Side-chain edits to a minibinder against a bacterial target

The target is a bacterial NADH:ubiquinone oxidoreductase 30kDa subunit domain-containing protein.

Target sequence: MTINPQINIKEVTLDNVVEEIKNFYDENSWHYITVNATDLGGKLQIDWLFSKYKDKNIIQIFRIPEVNYDAKIPSIVGMIPSAWLSEWELADLFGLDVENAATGVFIAPDAPKAPLRKDGSWEK

Starting binder sequence: HELSDVELVYLAARAVAEKKGIEISDELDSRLNRKLDFLKQLPPEMVDPEFAIRHFAGLILKYVAKAGPQDKAIRQITEVQFEMKEIVDELR

Structure prediction before any mutation:
Amino acid sequence: MTINPQINIKEVTLDNVVEEIKNFYDENSWHYITVNATDLGGKLQIDWLFSKYKDKNIIQIFRIPEVNYDAKIPSIVGMIPSAWLSEWELADLFGLDVENAATGVFIAPDAPKAPLRKDGSWEK
Amino acid sequence: HELSDVELVYLAARAVAEKKGIEISDELDSRLNRKLDFLKQLPPEMVDPEFAIRHFAGLILKYVAKAGPQDKAIRQITEVQFEMKEIVDELR
């Protein structure tokens, strides 16, 4: 059986994403999946993903189309406590400055930093 | 000797990654193992099977997105979670 989700994307900014998700999120209706980043070549697209509890084919995404590698990424843990682990992983794997995120949890201390960046973004 | 829920999800995540054509390189292997070790240290009530599935699925998604078009990768997140759940149920 092929799963073909209905994907809704709302573009947001670093300044408004927390409020946009706060106005959207109802823990009885929406299930937080994860935060993901995609390297576009020098910039990152960041997506927060939610599925609808009683119809998991419905996916809501809040997307920041482009952020710099040195951007400060806000945290949604204040409203969605379970998001902390995905935020810490994002910080480690992409070398992002995520609000209050611990680092070094998912990357060994002597391993290359930010391993999921493209094109030399993981040096330094 | 019974595998915990987190260990079952970890095995399911590896199987789904291979099914999606994602080579489990030394890098991905290290990430999977560190995530497993970290989750095993959390209180069991914090790490139910759905929580573990979401976190391993999120990790797999990042590697699917790295290997191919990002929109295609995102569309697979529901399938990845579903397939992991099926494998976990089978392993029990």

All structures and effects described here come from computation, and none has been measured in an experiment.

The starting design is our baseline, and the first mutant changes its aspartate 71 to leucine. Asp71, in helix 4, forms a salt bridge with the target's Arg63. The edit is predicted to reduce affinity sharply. The mutant cannot be placed reliably on the target, so its contacts are unknown. Leucine carries no charge, and losing the pairing with Arg63 is a plausible cause.

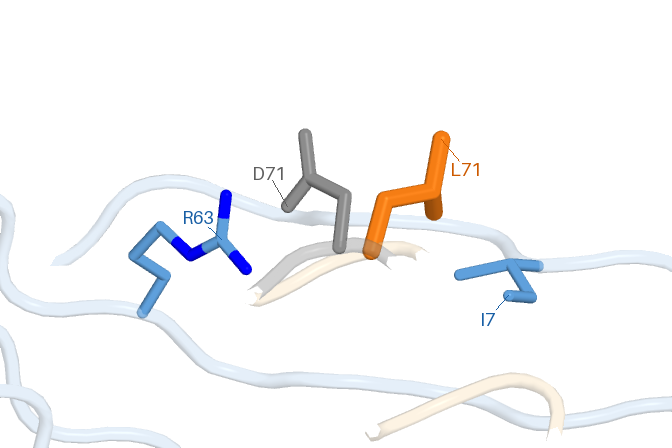
Aspartate 71 to leucine, with the old side chain in gray, the new one in orange and the target's Ile7 and Arg63 in blue. Only one of the repeated predictions is pictured each time, with dashes for its possible hydrogen bonds; only those that persist from model to model count as bonds in the text.

Also in helix 4, we change arginine 75 to glycine. Arg75 lies against the target's Ile7. The computed verdict is strongly detrimental, and no dependable bound structure emerges. Glycine removes the side chain and tends to destabilize helices, and either effect could contribute.

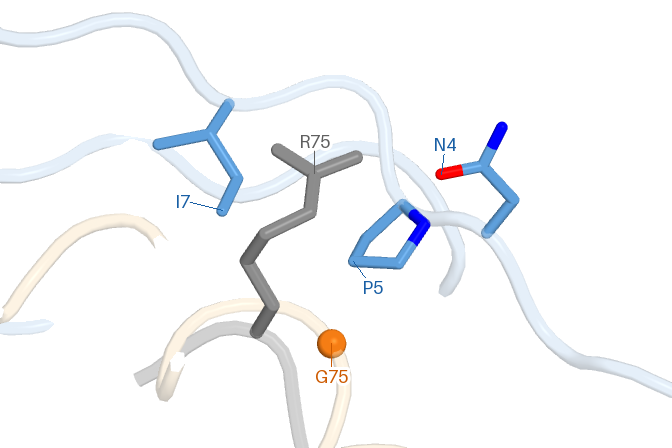
Arginine 75 to glycine, overlaid on the baseline's pose beside the target's Asn4, Pro5 and Ile7.

The next mutant changes arginine 75 to glutamate, reversing the charge beside the target's Ile7. This likely makes a far looser binder than the baseline. Again the binding geometry is uncertain. Glutamate suits helices well, so backbone flexibility alone is unlikely to explain both results at this position.

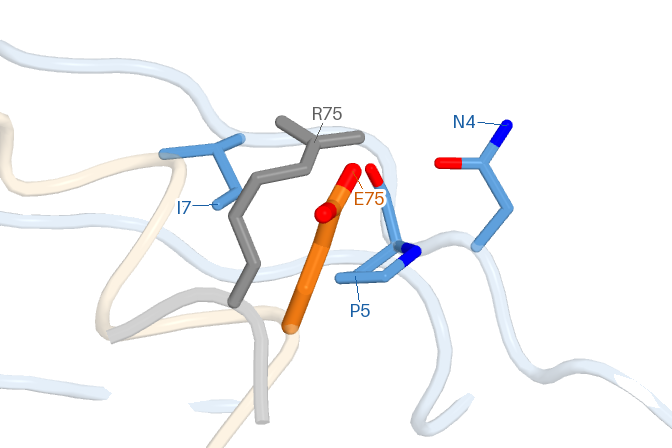
Arginine 75 to glutamate, overlaid on the baseline's pose beside the target's Asn4, Pro5 and Ile7.

Now we change arginine 75 to asparagine, putting a short, neutral amide at the same contact with Ile7. Against the baseline, this mutant ranks far lower for predicted binding, and it has no trustworthy placement. Three different replacements fare alike, which suggests that the site depends on arginine's reach, its positive charge or both.

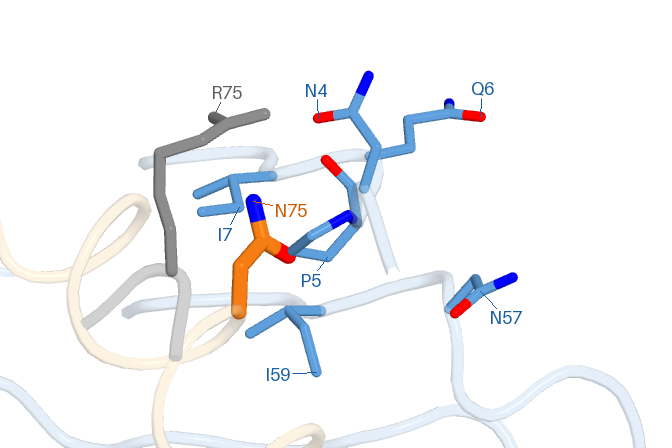
Arginine 75 to asparagine, overlaid on the baseline's pose near target residues including Pro5, Ile7, Asn57 and Ile59.

In helix 3, we change lysine 62 to glutamate. Lys62 forms a salt bridge with the target's Glu89, hydrogen bonds to the backbone of Val35, and rests against Asn36, Phe94 and Leu116. With this edit, the binder is predicted to hold the target much less firmly. The modelled complex is too uncertain to read, but glutamate would presumably repel Glu89, and it cannot donate lysine's hydrogen bond.

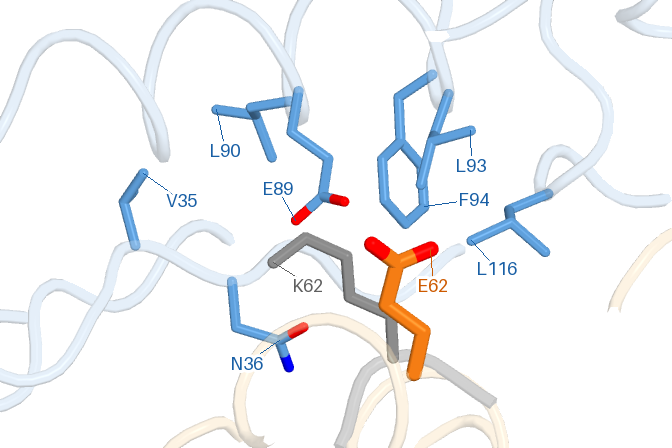
Lysine 62 to glutamate, superimposed on the baseline's pose among target residues including Val35, Asn36, Glu89 and Phe94.

One turn along, we change lysine 66 to leucine. Lys66 touches the target's Leu116. We would expect binding to be far weaker than the baseline's, and the mutant finds no convincing position on the target. Pairing two leucines looks reasonable, so the old contact does not explain the result. The surroundings may prefer a polar group.

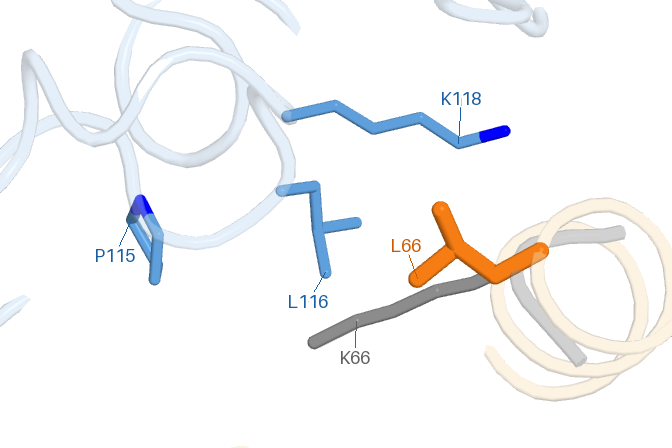
Lysine 66 to leucine, with the target's Pro115, Leu116 and Lys118.

Another helix 3 mutant changes leucine 59 to tyrosine. Leu59 sits against the target's Glu89. In the model, this is a strongly affinity-reducing change. Without a reliable structure we can only infer that the larger ring crowds the area around Glu89, where the binder's Lys35 and Lys62 both form salt bridges.

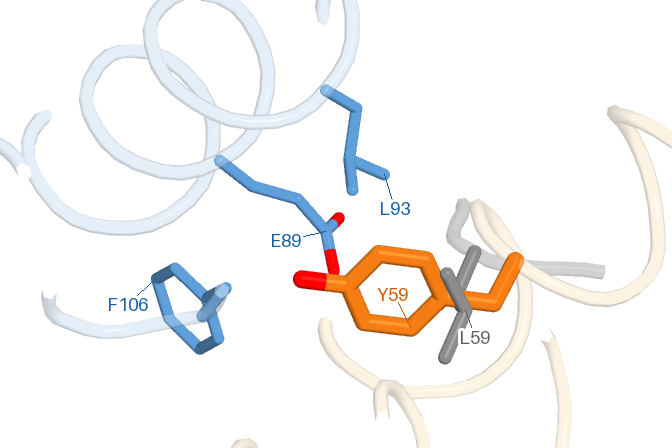
Leucine 59 to tyrosine, superimposed on the baseline's pose with the target's Glu89, Leu93 and Phe106.

In helix 2, we change glutamate 27 to lysine. Glu27 only grazes the target's Pro115. The prediction comes out as highly detrimental, with the bound arrangement unresolved. So faint a contact does not account for so large an effect, though the charge reversal may matter. The starting design remains the baseline.

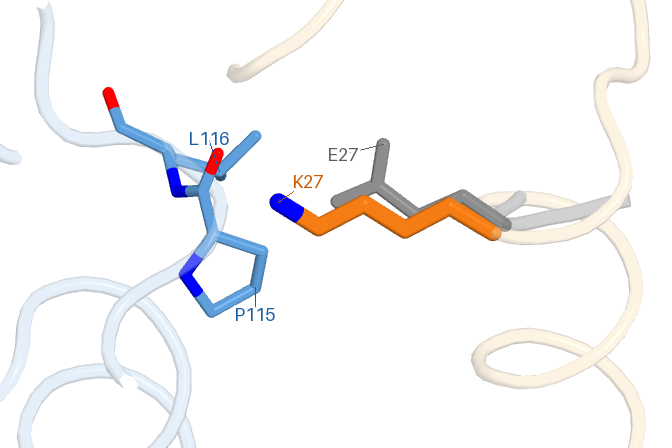
Glutamate 27 to lysine, superimposed on the baseline's pose with the target's Pro115 and Leu116.

Back in helix 3, we change histidine 55 to serine. His55 presses against the target's Leu85 and Ser86. The edit likely makes a much tighter binder, and this mutant becomes the baseline. Ser55 itself only brushes the target's Leu85 and Glu89. Elsewhere, the binder's Phe51 reaches the target's Trp84, and its Glu27 and Arg31 reach Trp122, while its Arg34 loses a hydrogen bond to the backbone of Gly104. Since serine contributes little contact, the likely reason is that a smaller residue lets the surrounding surfaces fit together.

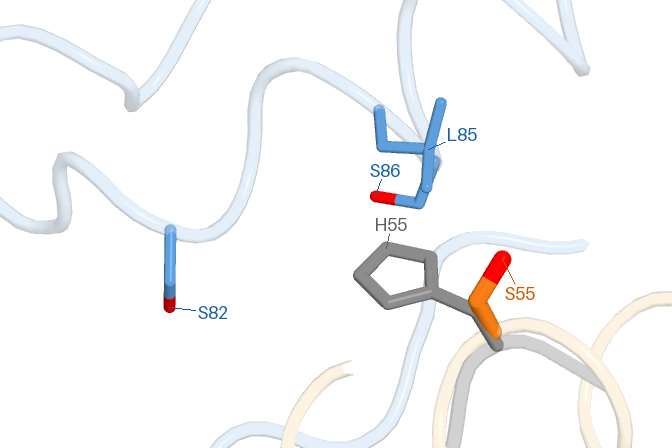
Histidine 55 to serine, with the target's Ser82, Leu85 and Ser86.

With Ser55 in place, we change arginine 31 to methionine in helix 2. Arg31 now lies against the target's Ile107 and Trp122. The mutant ranks about level with the baseline for predicted binding and is not kept. Met31 touches the target's Leu93, Phe106 and Ile107, but neither it nor the binder's Glu27 retains Trp122. One set of contacts seems to be traded for another of similar worth.

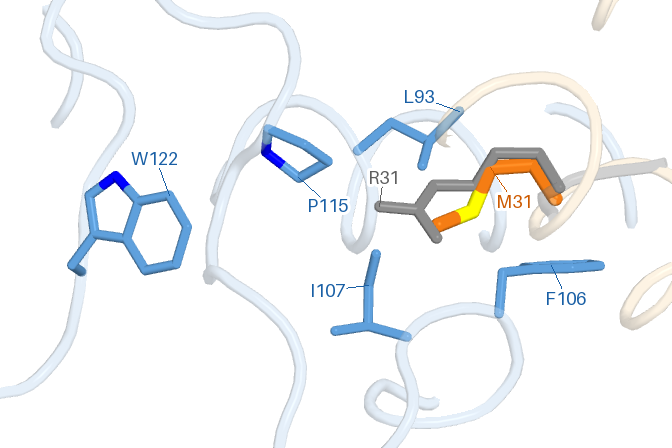
Arginine 31 to methionine, with the target's Leu93, Phe106, Ile107, Pro115 and Trp122.

In helix 3, we change phenylalanine 51 to isoleucine. Phe51 covers the target's Ser82, Trp84 and Leu85. The modelled binder holds the target about as firmly as before, so the baseline stands. Ile51 keeps only Ser82. Meanwhile the binder's Leu39 takes over from Phe38 against the target's Leu85, the contacts with Trp122 disappear, and the binder's Arg34 gains hydrogen bonds to the backbone of Gly104 and Ile107. These gains and losses may cancel.

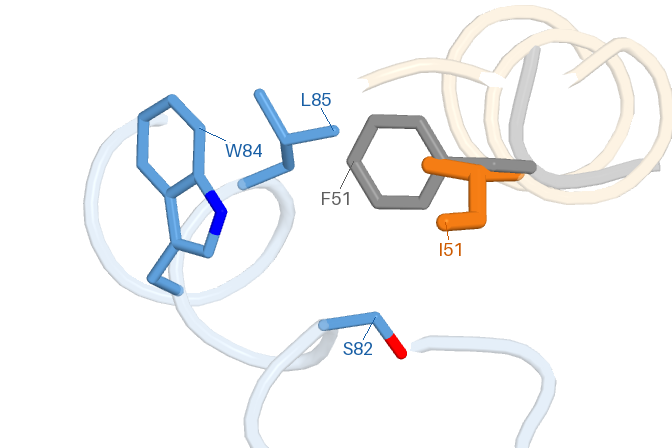
Phenylalanine 51 to isoleucine, with the target's Ser82, Trp84 and Leu85.

In the same helix, we change arginine 54 to aspartate. Arg54 hydrogen bonds to the target's His31 and the backbone of Tyr32, and lies along His31 and Ile33. We would expect stronger binding than the baseline's, and the edit is carried forward with Ser55. Asp54 keeps these contacts except the bond to Tyr32. The binder's Glu50 now meets the target's His31 and forms a salt bridge with Lys56, and its Thr78 meets the target's Ile59, although the Trp122 contacts are lost. A short acidic residue may suit the neighbourhood of His31 and Lys56 better than a long basic one.

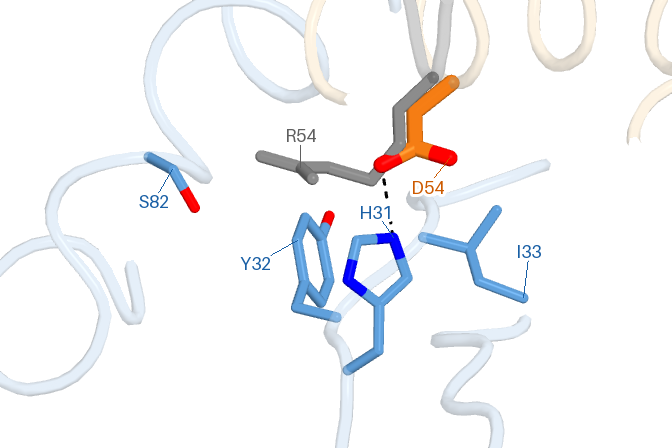
Arginine 54 to aspartate, with the target's His31, Tyr32, Ile33 and Ser82.

Returning to helix 2, we change glutamate 27 to glutamine. In this baseline, Glu27 skims the target's Pro115 and Leu116. The edit is computed to be roughly affinity-neutral and is not kept. Gln27 lightly touches the same residues and Glu123, while the binder's Phe38 loses the target's Phe106. The negative charge appears dispensable here. Lysine may have fared differently because it adds a positive charge, or because the starting design is less tolerant.

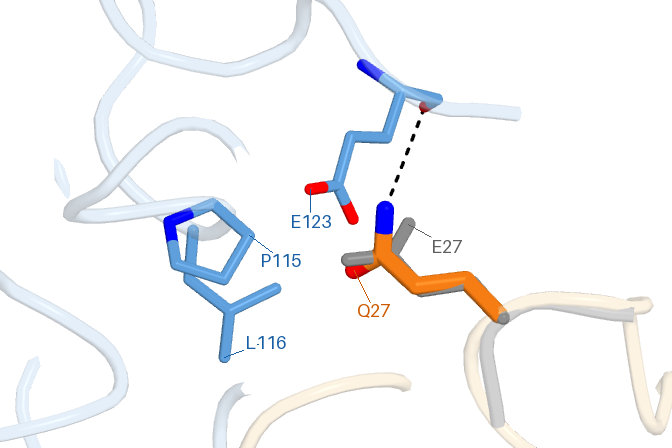
Glutamate 27 to glutamine, with the target's Pro115, Leu116 and Glu123.

In helix 3, we change leucine 61 to tyrosine. Leu61 touches the target's Asn36. The computed verdict is essentially inconsequential, so leucine stays. Tyr61 spreads over the target's Thr34, Asn36 and Leu49, and the binder's Lys62, Lys66 and Gln70 gain hydrogen bonds. However, its Glu50 loses the salt bridge, and its Arg75 loses a hydrogen bond to the backbone of the target's Pro5. The ring apparently fits, but losses elsewhere may offset what it adds.

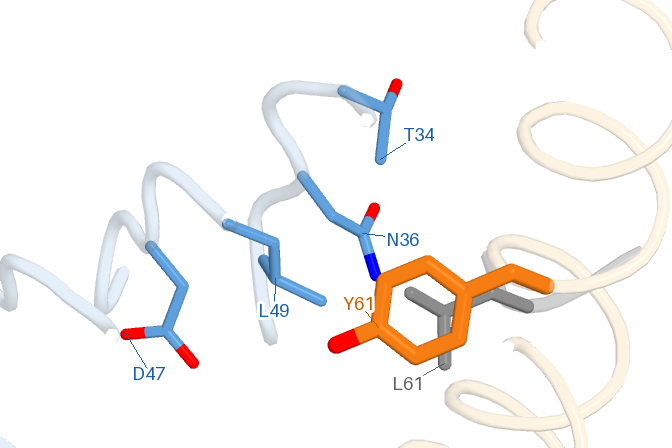
Leucine 61 to tyrosine, with the target's Thr34, Asn36, Asp47 and Leu49.

Further along helix 3, we change lysine 66 to asparagine. Lys66 still rests on the target's Leu116. This mutant ranks higher for predicted binding and becomes the baseline. Asn66 hydrogen bonds to the backbone of the target's Ala37 and Asp39, nestles against Thr38 and Phe94, and bonds to Lys118 through its own backbone. The binder's Lys62 exchanges the target's Leu116 for Leu90, and its Glu50 loses the salt bridge, which therefore seems inessential. The gain probably comes from the amide's hydrogen bonds. A leucine side chain cannot make them, which fits its result, although it was tried on a different baseline.

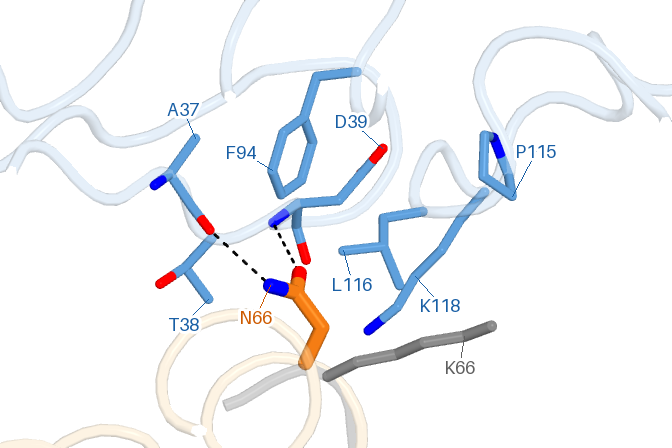
Lysine 66 to asparagine, with target residues including Ala37, Thr38, Asp39, Phe94 and Lys118.

In helix 4, we change glutamine 70 to phenylalanine. Gln70 touches the target's Thr38 and hydrogen bonds to Gln45. The binder is predicted to hold the target less firmly, and the edit is dropped. Phe70 lies against the target's Asp47, Ile61 and Arg63, while the binder's Arg75 loses its hold on Pro5 and Ile7. The likely costs are the lost hydrogen bonds and a nonpolar ring set against charged groups.

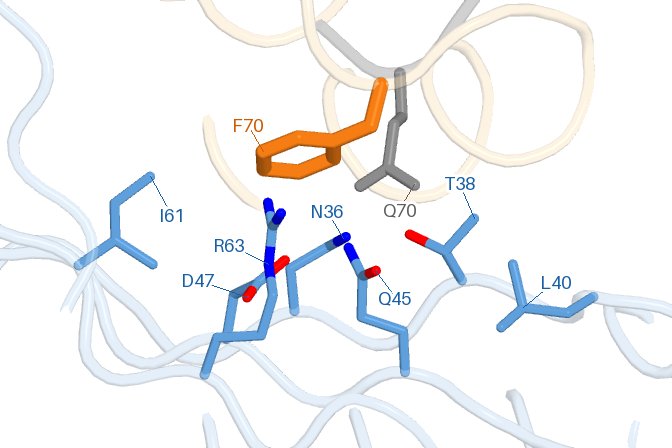
Glutamine 70 to phenylalanine, with target residues including Thr38, Gln45, Asp47, Ile61 and Arg63.

The best design overall carries histidine 55 to serine, arginine 54 to aspartate and lysine 66 to asparagine. It ranks far above the start for predicted binding, and its interface is modelled with confidence.

Final binder sequence: HELSDVELVYLAARAVAEKKGIEISDELDSRLNRKLDFLKQLPPEMVDPEFAIDSFAGLILKYVANAGPQDKAIRQITEVQFEMKEIVDELR

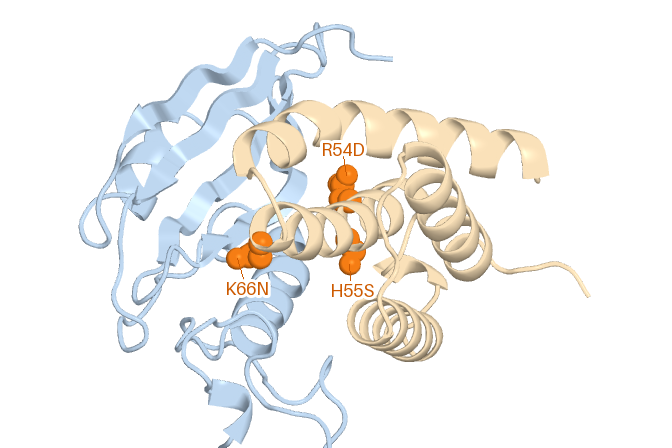
The whole final complex, with the target in pale blue, the binder in pale orange and the side chains that differ from the start as orange spheres.

The predictions favor a binder whose helix 3 offers compact polar side chains at three places: serine at 55 near the target's Leu85, aspartate at 54 beside His31, and asparagine at 66 against the backbone of Ala37 and Asp39. They also favor lysine at 62 and leucine at 59, both facing the target's Glu89. In helix 4, they favor glutamine at 70 for its bond to the target's Gln45, and arginine at 75 to reach Asn4, Pro5 and Ile7. Aspartate is preferred to leucine at 71, although its salt bridge is not among the final contacts.

The binder's Arg34, Lys35, Phe38 and Leu42 together engage the target's Trp84, Leu85, Glu89 and the loop from Val105 to Ala108, but no mutant tests their importance. Positions 31, 51 and 61 each tolerate the one replacement tried, and position 27 accepts glutamine.

The predictions argue against charge reversal at binder positions 27, 62 and 75, glycine or asparagine at 75, rings at 55, 59 and 70, and leucine at 66 or 71. All the largest predicted losses arise in the starting design, so their size may partly reflect a fragile interface.